Interviewer: What is the target?

Designer: A bacterial (2Fe-2S)-binding protein, or possibly one domain of it. The binder is an antibody Fv.

Interviewer: Here are the starting sequences.

Target: MSETKMTEAPQRTDVKVDIDRAMAHETHSLRSGLGLMALQRKTELIEYDCKEADCGICLFRVISGEENLSPVTKKEADFLQAMRCDPNERLACQCRVFGDVKIRIEGDPED

Binder: VH: EVQLVESGGGLIQPGGSLRLSCAASGFTLYLYYMSWVRQAPGKGLEWVSVISTSLKTKYADSVKGRFTISRDNSKNTLYLQMSSLRAEDTAVYYCARTRLYIFFYWGQGTMVTVSS VL: DIQMTQSPFTLSASVGDRVTITCRASQSIGSLLNWYQQKPGKAPKLLIYAASFLRSGVPSRFSGSESGTDFTLTISSLQPEDFATYYCQQGEKYPLTFGQGTKVEIK

Co-folded model of the target and the binder:
């Protein structure tokens, strides 16, 4: 009825996504396993353009909870290498979240 | 929808001062690096200045010490204070929203003419 | 500072032609090269970023490529709306610098 497979049904758990950008700080709740793009209509802090790992506009840095993000996709890895991104940087359009994470959207590299 | 509207241009004598404004709508200004880019009549594009999300600023050598970029978050407005103006500052001035050293959105520009 | 040198300065072409514009950086910039289109009296418009990535909404007849410090913008079949001036811009470091422009004119 409400569940199709009781022994394999995913548990509905919410995870916390802390987002830091400039002087803005937001905390959002997201159902475990959803993509960061599910927050698209709830926050201005993560910007998207292509949504296909082609543009890099959704680039963010993982502050904590890296183990809670889905693996880097091939398209994502290729882009991050081409743009010489840091090891703790990801594309939000390529990420699903399975536990609490803290992320930061950085500006241009500067001293 | 992102919009940038520049104003404050006009005719000014050499040595004079002007303040340009860039009113932003459809996004929160302080979340982004913002730049001024200028174009002299019949010439190419020249980056002028940038302000970071933490209010750090950079300037082209040609304007350093004479121009000041700033913003007012409560008005969602970017400014360029220009002083000690010279004939070679004559240009259309664009404000632009910058991400990763890329100018994604531009205003339509405001003309500054420095002439006696 | 990084100097960007475009060629040609002016290019005459007919509708349907394949158009190629080149840009050379004075030092390595990786793939951090952007292309803009500007029509008379209008602001520049971003076409391509990171050498080869089309901005959303830009027609697929536009493409970009790179070899070392040489970068190329190609229009595979020129349309009437493509007559404009094109600028490259390096995105490696401040001061951000532009090429001098390539005006594509009707033959």

Where is the site?

Designer: Mostly on acidic target loops, around E44–I57 and E106–D111, along with R21–A24 and L59. Numbering is sequential along each chain, and binder residues are marked VH or VL. All structures and binding outcomes here are model predictions, not laboratory measurements.

Interviewer: What does VL Y94→N do?

Designer: Predicted binding is unchanged. This CDR-L3 tyrosine hydrogen-bonds to target D108, while the shorter asparagine makes no lasting contact, so the bond seems dispensable. The starting design remains the incumbent, our best so far.

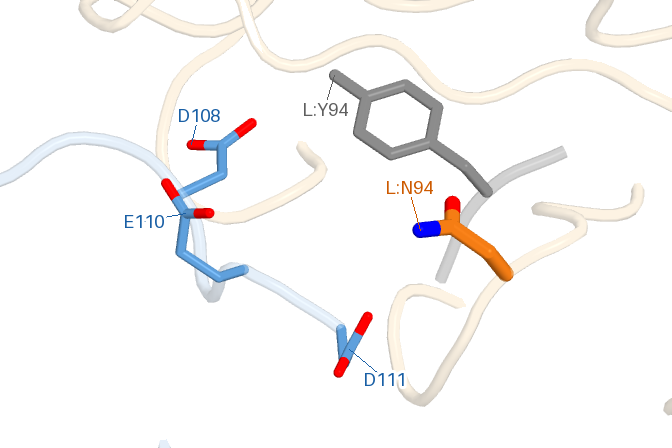
VL Y94→N near target D108, E110 and D111, with the old side chain gray, the new one orange and target residues blue. Dashes in these pictures mark polar contacts in a single prediction; the text follows the consensus of the predictions, so the two can differ.

Interviewer: And VH R97→K, in CDR-H3?

Designer: It reduces predicted binding. Both residues form a salt bridge with target E47, so the contacts don't explain the loss. Arginine's broader charged group may fit better.

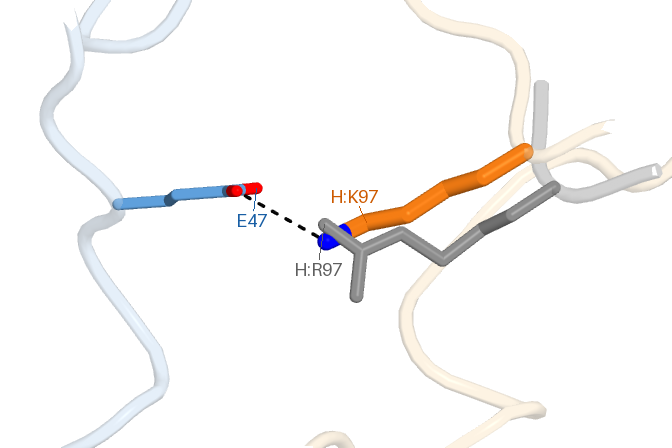
VH R97→K beside target E47.

Interviewer: What about VH L31→E, R97→Y and R99→Y together?

Designer: Predicted binding is greatly reduced, and the mutant cannot be placed reliably. In the incumbent, VH L31 rests against target R21, E44 and L45, VH R97 pairs with target E47, and VH R99 hydrogen-bonds to the target backbone at I57, L59 and E106. Shedding positive charge and adding negative plausibly suits this acidic site poorly.

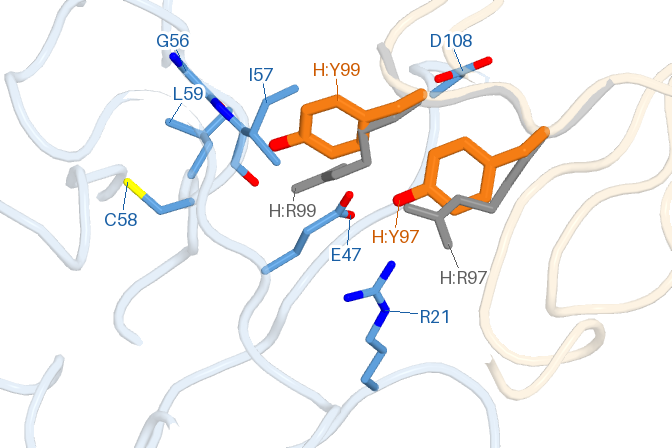
VH R99→Y and R97→Y laid onto the earlier design's pose, with target R21, E47, I57 and L59.

Interviewer: How do VH Y30→N, VH L100→R and VL Y94→F fare?

Designer: They sharply reduce predicted binding. VH position 30 trades its contact with target M23 for a graze of A22, and VL F94 loses the bond to target D108. VH R100 keeps its backbone bond to D108 and gains a salt bridge with target E89. Since VL Y94→N is tolerated, I suspect the VH replacements.

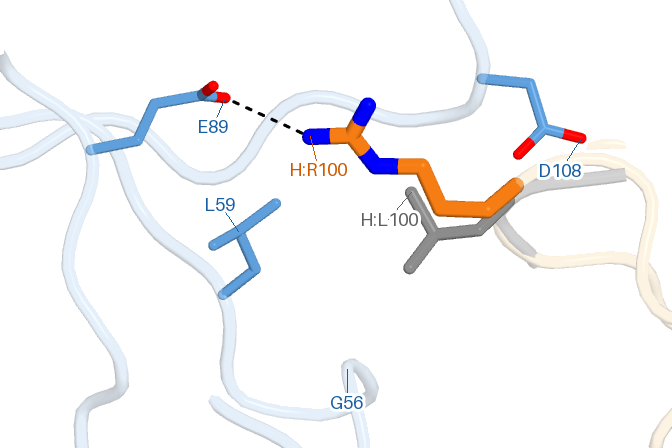
VH L100→R with target G56, L59, E89 and D108.

Interviewer: Does VL F53→I matter?

Designer: Predicted binding stays level. In CDR-L2, phenylalanine lies against target D54 and F79, and isoleucine against D54 and C55. Either hydrophobic shape seems to serve, and the incumbent stays.

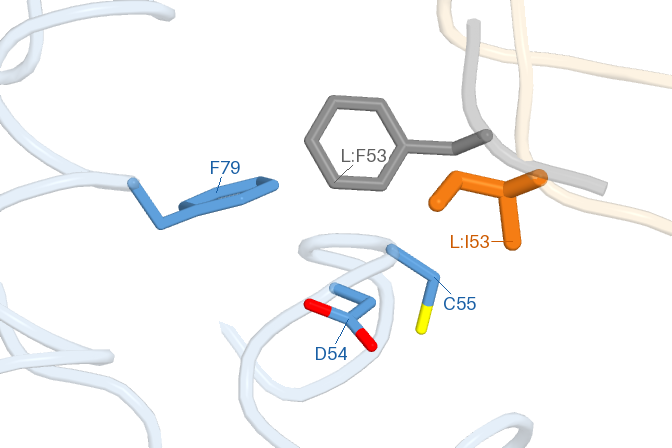
VL F53→I among target D54, C55 and F79.

Interviewer: Take VH Y32→R with VL Y49→F and F53→T.

Designer: Predicted binding is much reduced, with no dependable pose. Originally, VH Y32 skims target R21 and E47, VL framework residue Y49 leans on target C55, and VL F53 covers target D54 and F79. Any of these replacements could be responsible.

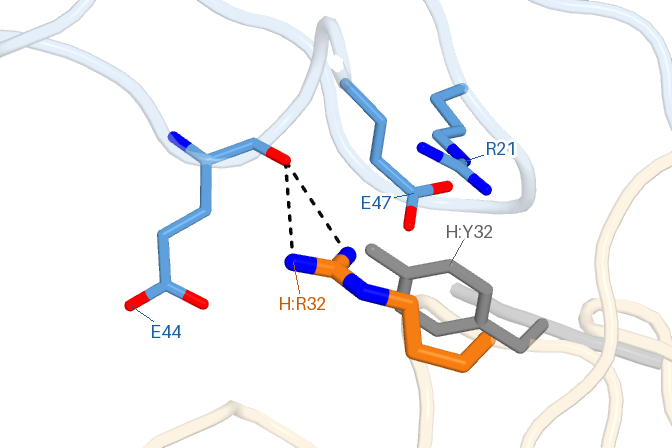
VH Y32→R near target R21, E44 and E47.

Interviewer: What about VL I29→A, in CDR-L1?

Designer: Predicted binding is unchanged, probably because neither side chain stays in touch with the target. We keep isoleucine.

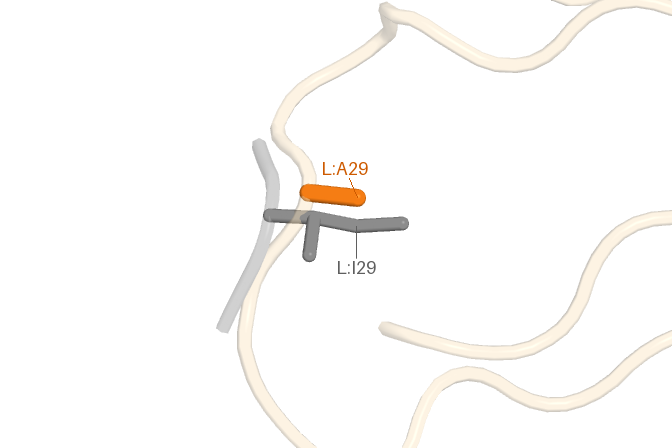
VL I29→A, with no target residue near enough to draw.

Interviewer: And VL S56→D?

Designer: That reduces predicted binding. The CDR-L2 serine only brushes target D49, whereas aspartate brings a negative charge close to it. Repulsion is the likely cause.

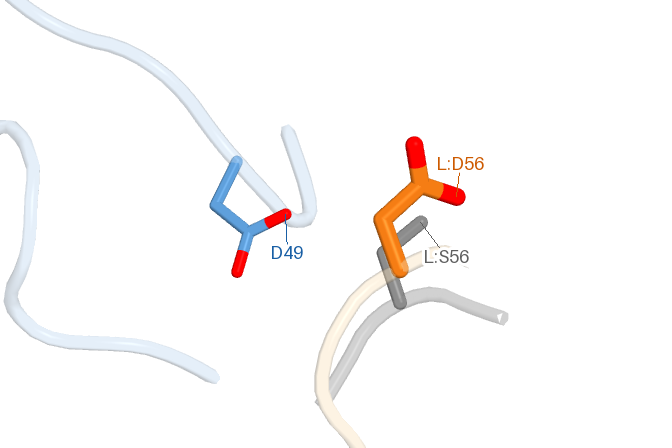
VL S56→D beside target D49.

Interviewer: What comes of VH F27→N, T28→E and Y32→E?

Designer: A large reduction in predicted binding, and no trustworthy pose. In the incumbent's CDR-H1, T28 hydrogen-bonds to target E44, F27 grazes that same residue, and Y32 borders target R21 and E47. The new glutamates may repel the target's own, though losing F27 could also unsettle the loop.

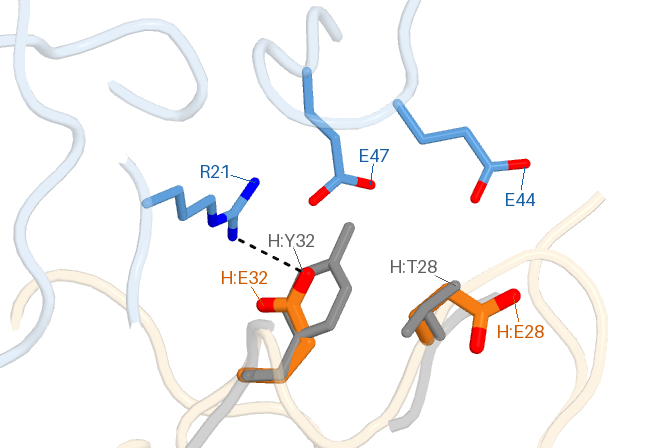
VH Y32→E and T28→E with target R21, E44 and E47.

Interviewer: How about VH Y33→D?

Designer: Predicted binding is improved, making this mutant the incumbent. The CDR-H1 tyrosine lies against target G107 and D108 and bonds to the D108 backbone. Aspartate still touches D108, despite their like charges, and VH K56 gains contact with target E110. Removing bulk may let the target's tail settle, but the contacts offer no clear explanation.

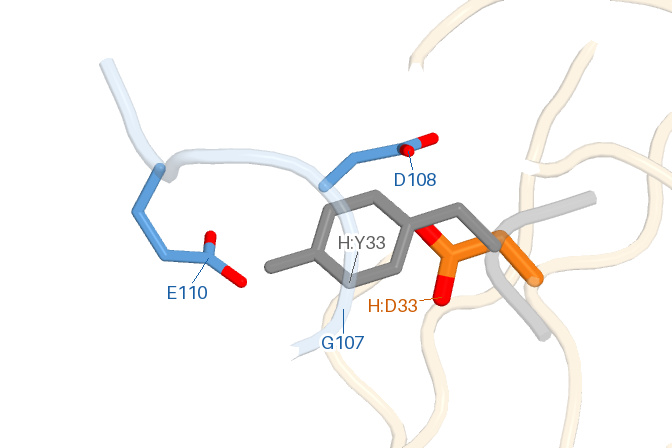
VH Y33→D with target G107, D108 and E110.

Interviewer: What happens with VH K56→T, VH Y101→R and VL Y94→R?

Designer: They improve predicted binding and are all carried forward. VH T56 gives up lysine's salt bridge to target E110. VH R101 keeps tyrosine's hydrogen bonds with target D108 and P109 and adds a salt bridge to D111. VL R94 shifts from target D108 to D111, bonding through its backbone. Arginines plausibly suit this acidic tail, although no replacement can be credited alone.

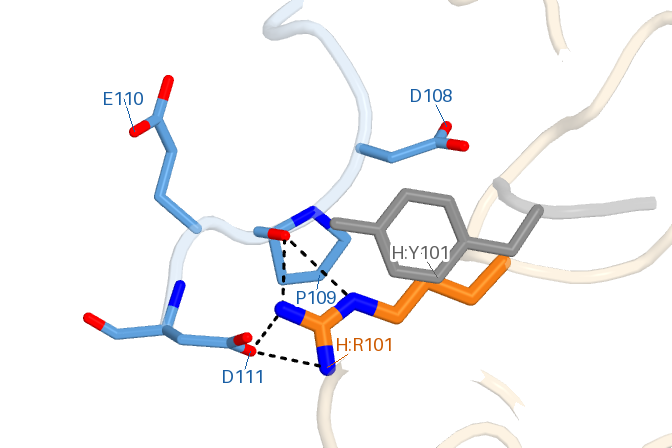
VH Y101→R alongside target D108, P109, E110 and D111.

Interviewer: And VH T28→W, S54→N and R99→Y?

Designer: Predicted binding is heavily reduced. VH W28 still bonds to target E44 but loses the backbone bond, and VH N54, like serine, only skims target E110. VH Y99 keeps the backbone bond to target L59 but loses those to I57 and E106. Arginine's reach and hydrogen-bond donors may be hard to replace, though this mutant doesn't isolate that.

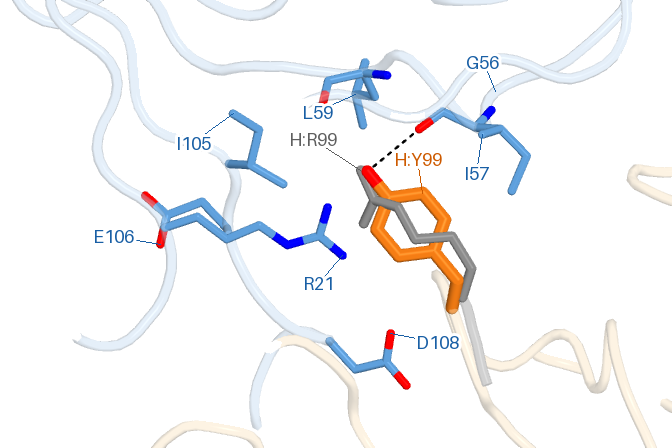
VH R99→Y amid target R21, I57, L59 and E106.

Interviewer: Consider VH L100→M, VH F104→L and VL E92→R.

Designer: Predicted binding is improved, and we have a new incumbent. VH position 100 exchanges contact with target G56 for L59 and P109, keeping its backbone bond to D108. VH L104 meets target I57, as phenylalanine does. VL position 92 loses a salt bridge to target R84 and now just reaches D111. A more positive binder may help, but the effects are entangled.

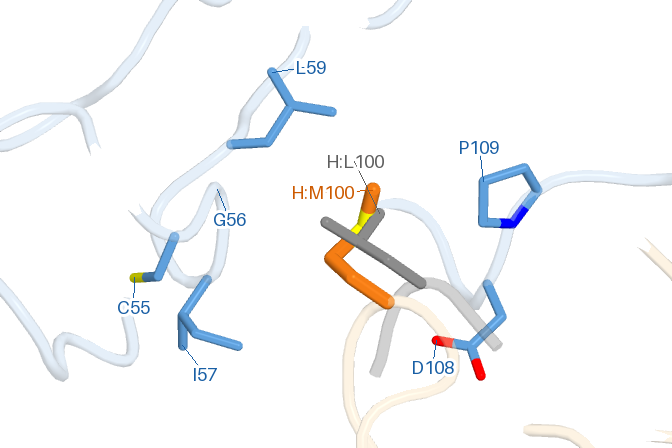
VH L100→M with target G56, L59, D108 and P109.

Interviewer: What if we reverse one, with VH M100→L?

Designer: Predicted binding holds steady. Leucine touches target G56 and L59 instead of L59 and P109, and the backbone bond to D108 persists. Methionine stays, but the preceding gain probably owes more to the other replacements.

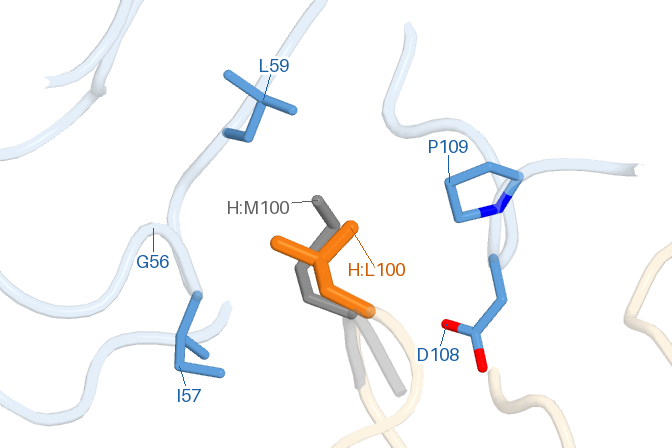
VH M100→L near target G56, L59, D108 and P109.

Interviewer: And VL R92→Y?

Designer: Predicted binding is reduced. Both residues make only glancing contact with target D111. Elsewhere, VH R99 loses touch with target E47, and VL Y49 with target C50. Arginine may contribute through longer-range attraction to the acidic surface.

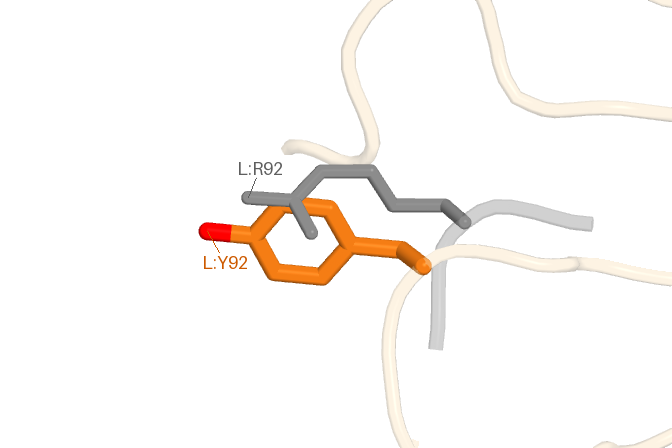
VL R92→Y, with no target residue close enough to show.

Interviewer: What about VH L31→N, VH T98→N and VL Y49→L?

Designer: Together they greatly reduce predicted binding. VH N31 holds target R21 but lets go of E44 and L45, and VH N98 loses a light touch on target D108. VL L49 retains target C55 but not tyrosine's hydrogen bonds and close fit with D49 and C50. The losses at VH 31 and VL 49 look the likeliest causes.

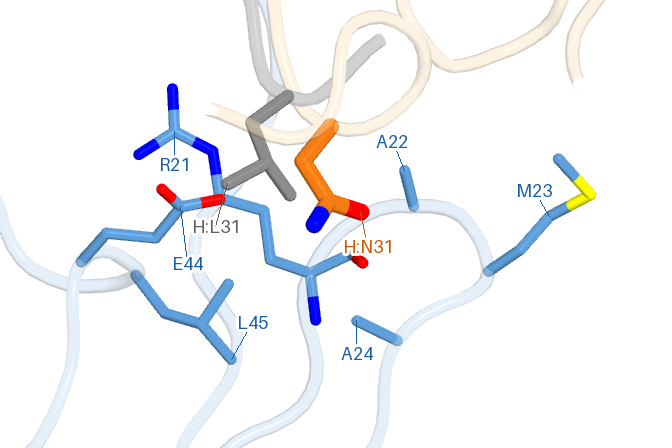
VH L31→N with target R21, E44 and L45.

Interviewer: Which design is best overall?

Designer: The incumbent, carrying VH Y33→D, K56→T, L100→M, Y101→R and F104→L, plus VL E92→R and Y94→R. Its predicted binding is greatly improved over the start, with a confidently modelled interface.

Final sequence: VH: EVQLVESGGGLIQPGGSLRLSCAASGFTLYLYDMSWVRQAPGKGLEWVSVISTSLTTKYADSVKGRFTISRDNSKNTLYLQMSSLRAEDTAVYYCARTRMRIFLYWGQGTMVTVSS VL: DIQMTQSPFTLSASVGDRVTITCRASQSIGSLLNWYQQKPGKAPKLLIYAASFLRSGVPSRFSGSESGTDFTLTISSLQPEDFATYYCQQGRKRPLTFGQGTKVEIK

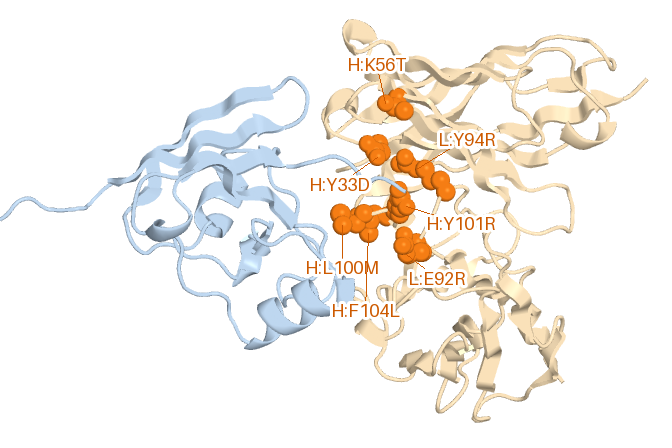
The final complex, with the target pale blue, the binder pale orange and side chains that differ from the start as orange spheres.

Interviewer: So what does this target want from a binder?

Designer: The predictions favor well-placed arginines: VH R97 at target E47, VH R99 along the target backbone at I57, L59 and E106, and VH R101 and VL R94 at target D111, with VL R92 nearby. They favor hydrophobic residues at VH 31, 100 and 104, against target L45, L59 and I57 respectively, and aspartate over tyrosine at VH 33. VH T28 bonds to target E44 and VL Y49 to target D49 and C50, though evidence for keeping them, like that for VH L31 and R99, comes from combined replacements.

They disfavor lysine at VH 97, tyrosine at VL 92, an acid facing target D49 and, less certainly, acids near target E44 and E47. Charge alone is an incomplete guide, since VH D33 improves predicted binding right beside target D108.